# Side-chain recognition between a minibinder and a carboxymuconolactone decarboxylase family protein

The target was a carboxymuconolactone decarboxylase family protein from Actinomycetes, possibly a single domain of it. Its site combined helices and loops, and the binder was a three-helix protein of 63 residues.

Target sequence: MTGTDEQPGRDALTARQRAVYDAIVHGPRTTSPQHFQIADADGRLLGPFGLMVEVPETGEPLQALGAALRYRTSLTAREREIAILTVARCTASAFERYAHEAVGRAAGLTDDEIDGLRTGHFVAANDREAAVAALAACSADTSILTPDNRPENDVLDRTAVIEVTVLAGYYRSLAQLMGLFSIGAPIQ

Starting binder: SVSDDYQEAIDYLEEQLKEAKEMGLNPSNIKLLEKLIQMVTDAKEKYPDDIEVFQQLLIIIFL

The two are predicted to dock like this:
Amino acid sequence: MTGTDEQPGRDALTARQRAVYDAIVHGPRTTSPQHFQIADADGRLLGPFGLMVEVPETGEPLQALGAALRYRTSLTAREREIAILTVARCTASAFERYAHEAVGRAAGLTDDEIDGLRTGHFVAANDREAAVAALAACSADTSILTPDNRPENDVLDRTAVIEVTVLAGYYRSLAQLMGLFSIGAPIQ
Amino acid sequence: SVSDDYQEAIDYLEEQLKEAKEMGLNPSNIKLLEKLIQMVTDAKEKYPDDIEVFQQLLIIIFL
């Protein structure tokens, strides 16, 4: 019997979990279409990815949109993760929270910032990040935004508004799919 | 093999990195992509046959 990996904090993790934890604290992502759309050899589905593979004519464009939103916007990495984690809180998506707290740390979010995004008490580092969080939260709501009810915005240009709005809708749709099919975070 | 699957994820991230650079996106996106590539590369080296580690990385990369 190997020794136990029981211990507090980062050092309490198994060697496998520690490798993933350490890598997330330090790294960034993109595509091989055929392989990432397929369930593993045991038929295990990987969150909403497995659902996208089940309906490939819808899933392939959806995954391509996700890649663009994650990797090819005008947003900074911090701004993008702030938006995603805001939507994860608004939709109560444990899956997206699990994944994107890790990416958020890699993007430079502090533990206090991540805790605030989880709890709804996020203190932004600057006005642009505050505007991203506010727009993401309102866009994740069921109400449609109009010029009369949108958050005040002195700092986001038109490109960023489009990107955050579409990002919020995308992650809301993933949260809805995972909710319908009872897909939770890998670690509960 | 799981090792081949890791390499496909690395190739995927390198394609996104190439596109991000060509678009002249915010440098923080380049830095994040480079960190993720290193993370998957390190995991491939340390856990070349571990499907669970690879699956956790897929979640991070694709979702």
């Amino acid at each position: 019997m190997t020794g136990t990996d029981e211990q507090p904090g980062r050092d309490a993790l198994t060697a496998r979990q520690r490798a993933v934890y350490d890598a997330i604290v330090h790294g960034p992502r993109t595509t091989s279409p055929q392989h990432f759309q397929i369930a593993d050899a045991d038929g295990r589905l990987l969150g909403p990815f497995g659902l996208m593979v089940e309906v490939p004519e819808t899933g392939e464009p959806l995954q391509a949109l996700g890649a663009a939103l994650r990797y090819r916007t005008s947003l900074t990495a911090r701004e993008r993760e702030i938006a995603i984690l805001t939507v994860a809180r608004c939709t109560a998506s444990a899956f997206e929270r699990y994944a994107h707290e890790a990416v958020g740390r890699a993007a430079g979010l502090t533990d206090d910032e991540i805790d605030g995004l989880r709890t709804g008490h996020f203190v932004a580092a600057n006005d642009r990040e505050a505007a991203v969080a506010a727009l993401a939260a309102c866009s994740a709501d069921t109400s449609i935004l109009t010029p009369d009810n949108r958050p005040e915005n002195d700092v986001l240009d038109r490109t960023a508004v489009i990107e955050v709005t579409v990002l919020a809708g995308y992650y809301r749709s993933l949260a809805q799919l995972m909710g319908l099919f009872s897909i939770g975070a890998p670690i509960q | 093999s799981v090792s081949d699957d890791y390499q496909e994820a690395i190739d995927y991230l390198e394609e996104q990195l190439k596109e991000a650079k060509e678009m002249g996106l915010n440098p923080s996106n380049i830095k994040l992509l480079e960190k993720l590539i290193q993370m998957v590369t390190d995991a491939k080296e340390k856990y070349p046959d571990d499907i669970e580690v690879f699956q956790q990385l897929l979640i991070i990369i694709f979702l």

The binder's first helix lay against target Tyr71 and Arg72, and its second against Ala77, Val103, Ala106 and Ala107. Its third ended in a hollow lined by target Pro48, Phe49 and Phe95.

All structures and effects described here were predicted by computation, and none was tested experimentally. Each mutant was made from the reference, the best design up to that point, and its swaps were kept only if it became the new reference.

## 1. E8S and E52Q

Binder Glu8, in the first helix, and Glu52, in the third, had no steady contact with the target. If E8S and E52Q were made, binding would probably be about the same. Ser8 only grazed target Val25 and His26, and Gln52 found no partner, so neither charge seemed important to this interface.

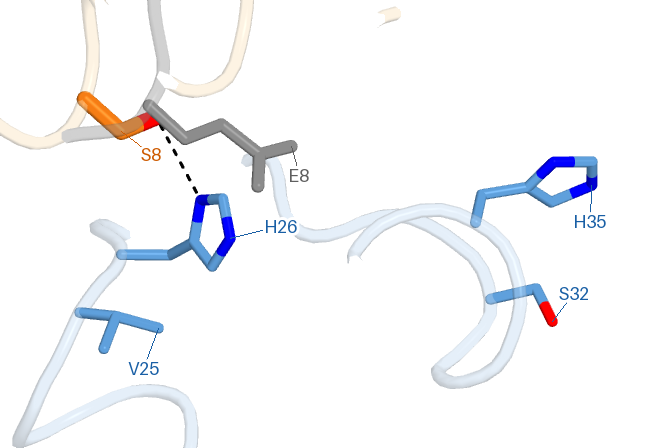
E8S near target Val25, His26, Ser32 and His35, with the old side chain gray, the new one orange and target residues blue. These views use one predicted model apiece and draw its polar contacts as dashes; the text goes by what most predictions agree on, which may be fewer bonds.

## 2. A9T, Y12T and E15Q

In the binder's first helix, Tyr12 brushed target Ala67 and Tyr71, while Ala9 and Glu15 made no lasting contact. Against the target, the triple mutant showed a large predicted loss in affinity. It could not be placed with confidence, leaving no contacts to interpret. Threonine favors helices poorly, so introducing it twice may have unsettled this one.

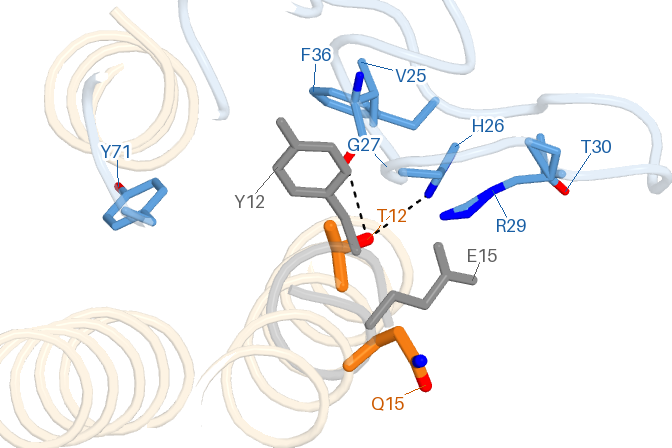
Y12T and E15Q with target residues including Val25, His26, Phe36 and Tyr71.

## 3. L58Y

Leu58, in the binder's third helix, did not steadily engage the target. Introduced into the binder, L58Y left the predicted affinity about level. The ring reached target Phe36, Ile38 and Phe49, and the pose shifted, bringing binder Phe54 against target Gln37. The hydrophobic patch apparently had room for an aromatic group, without rewarding it.

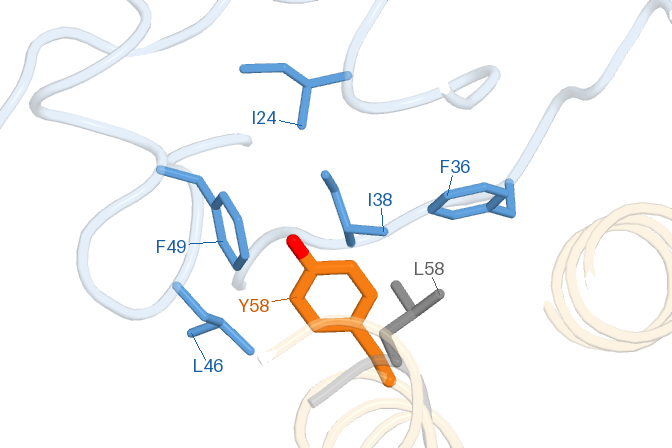
L58Y beside target Phe36, Ile38 and Phe49.

## 4. K35E

Lys35, in the binder's second helix, hydrogen-bonded to the backbone of target Ala106. The predicted binding outlook for K35E was strongly negative. Glu35 hardly reached Ala106, and the pose shifted. Lysine can donate a hydrogen bond to a backbone carbonyl, whereas a carboxylate cannot and is repelled by it, which probably explained the loss.

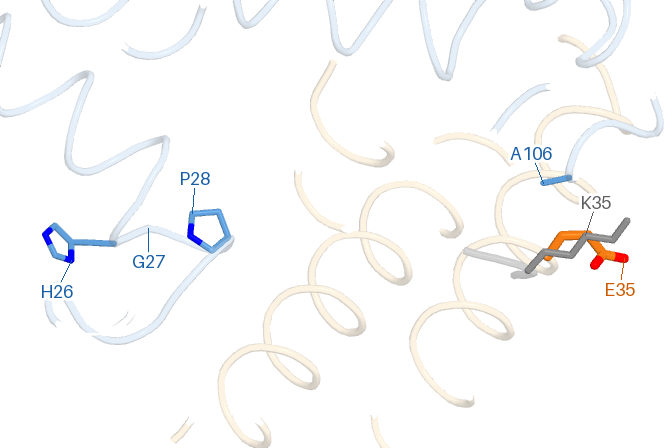
K35E with target His26, Gly27, Pro28 and Ala106.

## 5. Y12D, L58V and I61L

Binder Tyr12 lightly touched target Ala67 and Tyr71, Leu58 had no steady partner, and the backbone of Ile61 bonded to target Arg70 and Tyr71. The swaps yielded a binder predicted to grip less firmly than the reference. In a shifted pose, Asp12 skimmed target Thr31 and Val58 met Gln37 and Ile38. Leu61 lost the bond to Arg70, and binder Gln16 lost its bond to Arg72. These polar losses may have outweighed the new packing.

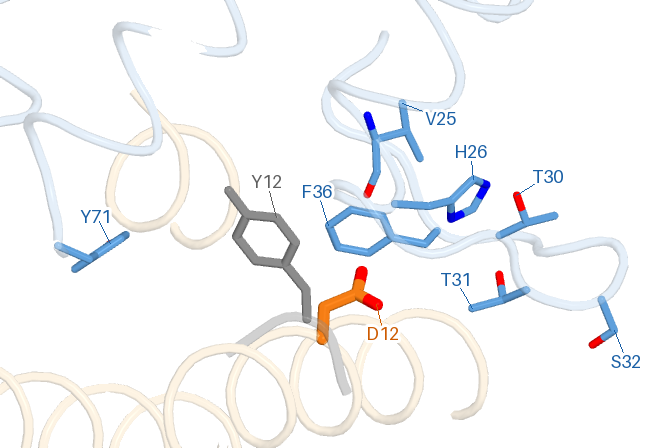
Y12D with target residues including Val25, Thr31, Phe36 and Tyr71.

## 6. L63F

The binder's terminal Leu63 nestled among target Pro48, Phe49 and Phe95, its backbone hydrogen-bonded to His100 and Tyr171. If L63F were made, binding would probably improve, and this mutant became the reference. Phe63 kept those interactions and also reached target Met52, while binder Asp5 and Glu8 engaged the loop carrying target His35, Phe36 and Gln37. The larger nonpolar side chain likely filled the hollow more completely.

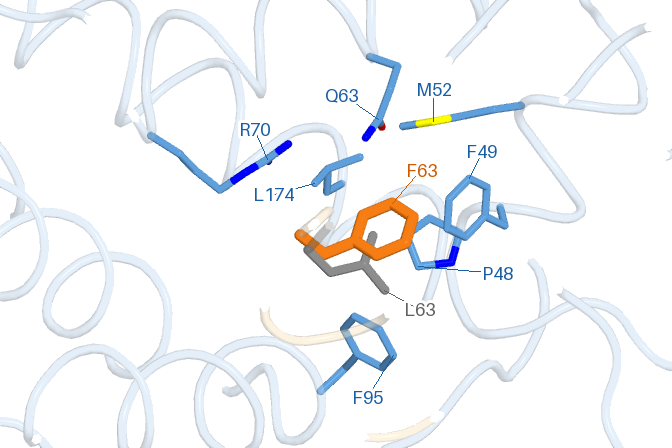
L63F among target Pro48, Phe49, Met52, Phe95 and Leu174.

## 7. A9V, L33F and I59T

Binder Ala9 rested on target Phe36, Leu33 on Tyr71, and Ile59 on Phe95 and Pro186. This mutant showed a steep drop in computed affinity. Val9 and Phe33 kept their partners, while Thr59 exchanged Pro186 for Tyr98. Binder Gln16 left target Tyr71, and Lys35 lost its bond to Ala106. Added bulk may have pried the helices away, or threonine may have suited its nonpolar surroundings poorly.

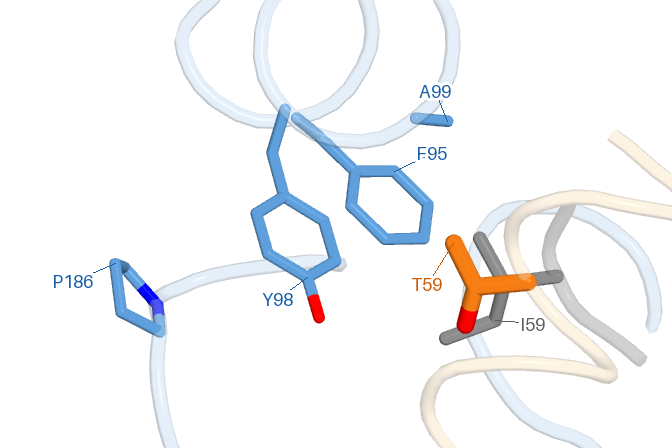
I59T beside target Phe95, Tyr98, Ala99 and Pro186.

## 8. E8K, S28E and F62L

Binder Glu8 lay along target Gln34, His35 and Phe36, and Ser28 bonded to the Ala77 backbone. Binder Phe62 contacted target Val25, Phe36 and Phe49, with backbone bonds to Gln63 and Arg70. Together, the swaps severely compromised predicted affinity. Lys8 withdrew from its partners, Glu28 lost the Ala77 bond, and Leu62 gave up Val25, Phe36 and Gln63. With every helix affected, no single cause could be assigned.

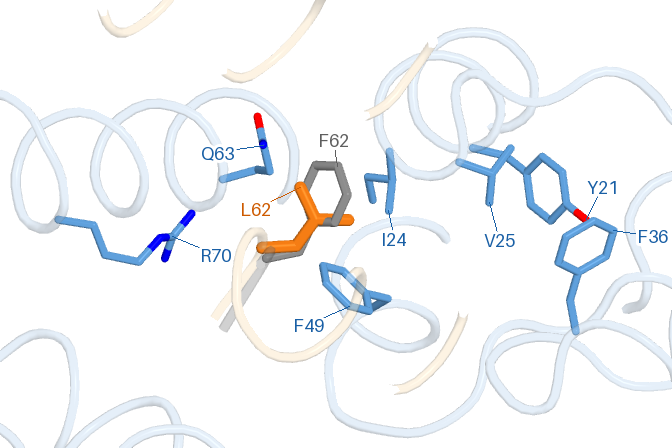
F62L near target Ile24, Val25, Phe36, Phe49 and Arg70.

## 9. Y12F, K35R and F63Y

Binder Tyr12 leaned on target Val25, Lys35 bonded to Ala106, and Phe63 occupied the hollow. The computed binding outlook for these swaps was decidedly unfavorable. Phe12 only grazed target Tyr71, Arg35 touched Ala106 without the hydrogen bond, and Tyr63 lost Phe49 and Met52. Chemically modest changes at either anchor, 35 or 63, could have been responsible.

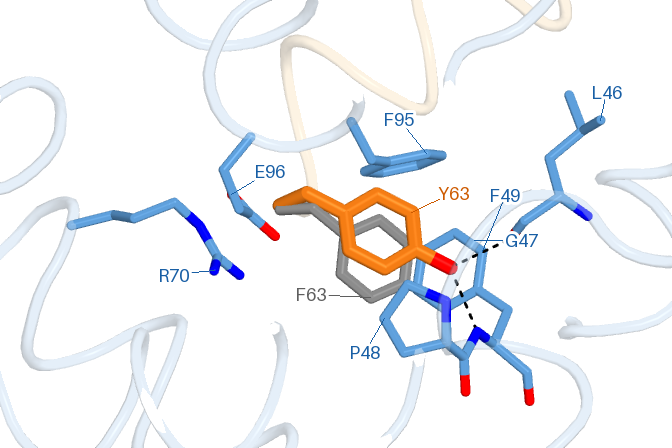
F63Y among target Pro48, Phe49, Arg70, Phe95 and Glu96.

## 10. L58F

In this reference, binder Leu58 sat against target Phe36, Ile38 and Phe49. L58F yielded a binder expected to grip about as firmly, and it was not kept. Phe58 met the same residues, while binder Glu8 lost its bond to the target His35 backbone. As with tyrosine earlier, a ring seemed to be tolerated without adding much.

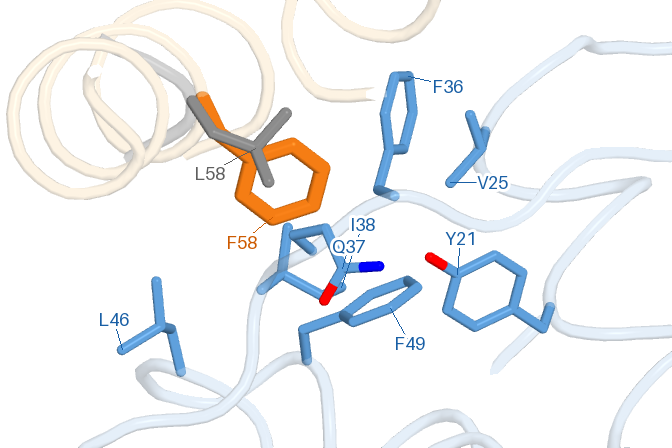
L58F beside target Val25, Phe36, Ile38 and Phe49.

## 11. I51K, Q56R and L58F

Along the binder's third helix, Ile51 touched target Gln37, Gln56 hydrogen-bonded to Tyr98, and Leu58 lay on Phe36, Ile38 and Phe49. If these swaps were combined, binding would probably be stronger, and all were carried forward. Lys51 added a bond to the target Ala39 backbone, Arg56 lay against Tyr98 without bonding, and Phe58 also reached Ile24. Binder Ile59 gained target Tyr98 and Ala99. Since L58F alone had been neutral, the gain presumably required one or both of the basic residues.

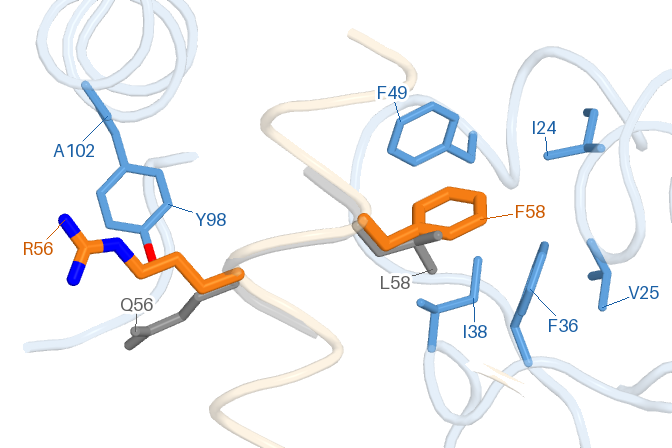
L58F and Q56R with target Ile24, Phe36, Ile38, Phe49 and Tyr98.

## 12. N26H and I60Q

Binder Asn26, in the loop after the first helix, touched target Thr76, and Ile60, in the third helix, touched Ala102 and Val103. The double mutant showed a predicted gain in affinity and became the reference. Binder His26 and Gln60 kept the same partners, so the contacts did not explain the gain, and neither swap could be credited alone.

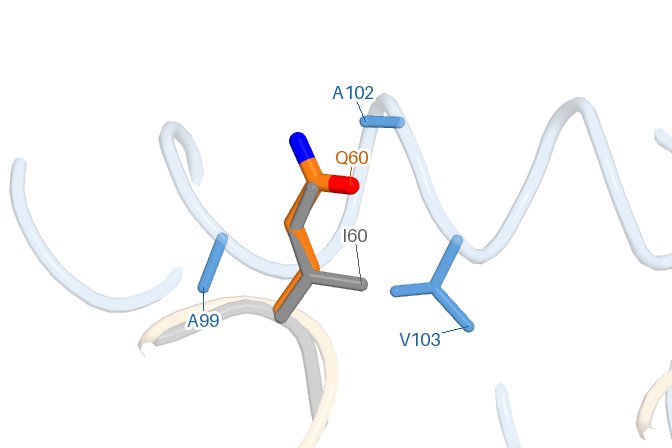
I60Q beside target Ala99, Ala102 and Val103.

## 13. E8D, I61L and F63Y

Binder Glu8 contacted target His26, Gln34 and Phe36, and the Ile61 backbone bonded to Arg70 and Tyr71. Binder Phe63 now also reached target Glu96, Tyr171, Leu174 and Met178. Introduced together, the swaps sharply lowered predicted affinity. The shorter Asp8 retained only Phe36, and Leu61 again lost Arg70. Tyr63 formed a hydrogen bond to target Glu96 but lost its backbone bond to His100. Accommodating the hydroxyl may have disturbed the anchoring of the chain end.

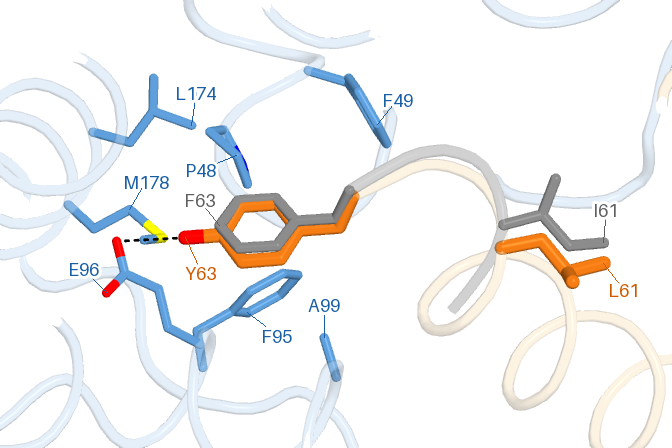
F63Y and I61L with target Pro48, Phe49, Phe95, Glu96 and Met178.

## 14. Y12K and F62A

Binder Tyr12 lay against target Tyr71, and Phe62 against Val25, Phe36 and Phe49. The modelled binding outlook for this pair was very poor. Lys12 bonded to the backbone of target Ala23 and Ile24, but Ala62 lost Val25, Phe36 and the backbone bond to Gln63. Binder Phe58 also left Phe49. The new polar bonds probably could not repay the loss of aromatic packing.

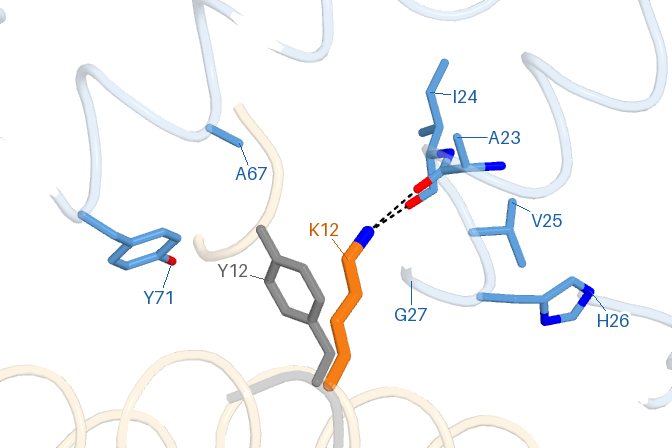
Y12K near target Ala23, Ile24, Gly27 and Tyr71.

## 15. I61M

Binder Ile61 engaged target Arg70 and Tyr71 through backbone hydrogen bonds. I61M yielded a binder predicted to hold the target less firmly. Met61 preserved those bonds, so the contacts offered no explanation. Isoleucine's rigid, branched shape may have supported the helix end better than flexible methionine, consistent with the losses in the mutants carrying leucine here.

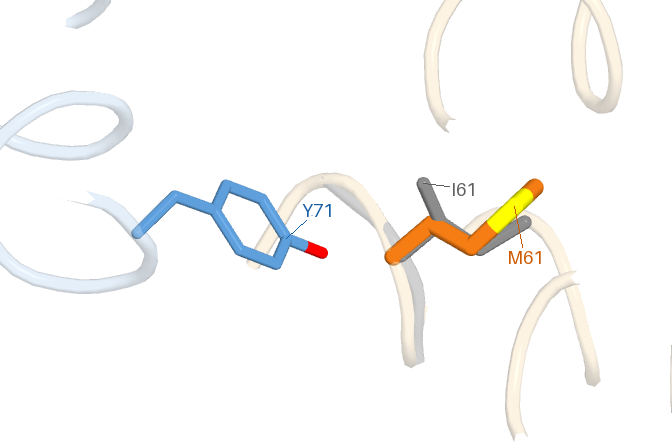
I61M beside target Tyr71.

## 16. S28A and F63Y

Binder Ser28 bonded to the target Ala77 backbone, and Phe63 filled the hollow, its backbone held by Arg70, His100 and Tyr171. If S28A and F63Y were made, binding would probably be much weaker. Ala28, lacking a hydroxyl, merely brushed Ala77. Tyr63 lost contact with target Leu174 and Met178, along with the bonds to Arg70 and His100. Every mutant with Tyr63 had fared badly, suggesting a poor fit for its hydroxyl, although it was never tried alone.

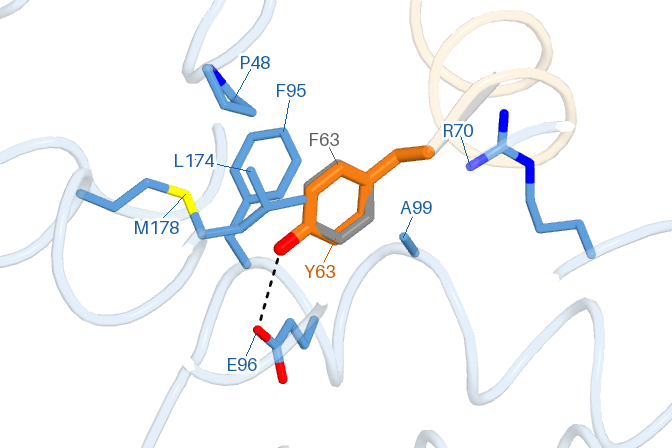
F63Y among target Pro48, Arg70, Phe95, Leu174 and Met178.

## 17. D5W, E8K and F62L

Binder Asp5 touched target Phe36, Glu8 touched His26, Gln34 and Phe36, and Phe62 lay on Val25, Phe36 and Phe49. The mutant showed a loss in computed affinity. Trp5 stayed on Phe36, but Lys8 only skimmed target Ser32, and Leu62 kept just its backbone bond to Arg70. Leucine was probably too small to span the patch, though the charge reversal may also have contributed.

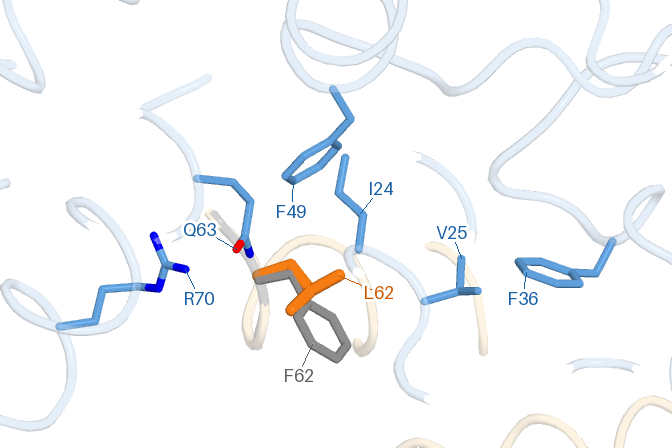
F62L near target Val25, Phe36, Phe49, Gln63 and Arg70.

## What the predictions favored

The best design was mutant 12, which carried N26H, I51K, Q56R, L58F, I60Q and L63F. It was predicted to bind far better than the starting binder, with a confidently modelled interface.

Final binder: SVSDDYQEAIDYLEEQLKEAKEMGLHPSNIKLLEKLIQMVTDAKEKYPDDKEVFQRLFIQIFF

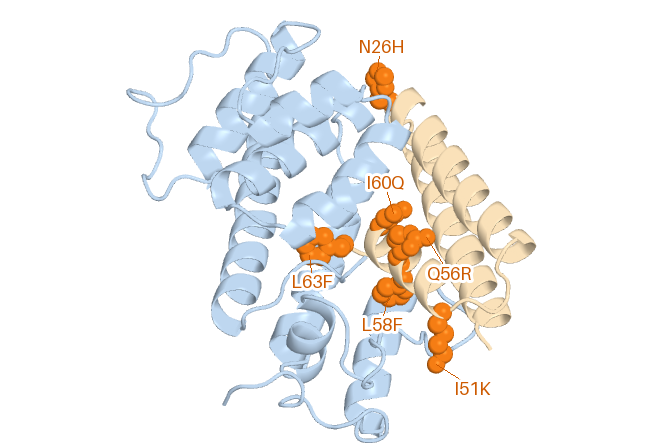
The final complex, with the target pale blue, the binder pale orange and side chains that differ from the start shown as orange spheres.

The predictions favored a hydrophobic end to the third helix, with its backbone free to bond to target Gln63, Arg70, Tyr71, His100 and Tyr171. Phenylalanine at binder position 63 was the only gain traced to a single swap, and it suited the hollow formed by target Pro48, Phe49, Phe95, Leu174 and Met178. Binder Phe62 covered target Val25, Phe36 and Phe49, and Ile59 met Phe95 and Pro186. Isoleucine was preferred at binder position 61, while position 58 accepted leucine or an aromatic ring. The binder pairs Lys51 with Arg56 and His26 with Gln60 were favored only as parts of combinations, and Lys51 had no steady contact in the final model.

On the second helix, the models favored lysine at position 35 to reach the target Ala106 backbone. The best design also kept binder Ser28 bonded to target Ala77, Leu32 against Val103, Tyr12 and Leu33 against Tyr71, and Glu19 in a salt bridge with Arg72.

The clearest swaps to avoid were K35E and I61M, each predicted to weaken binding on its own. On the less direct evidence of combined swaps, the predictions also disfavored tyrosine at binder position 63, a smaller side chain at 62, and the replacement of Tyr12 or Ser28.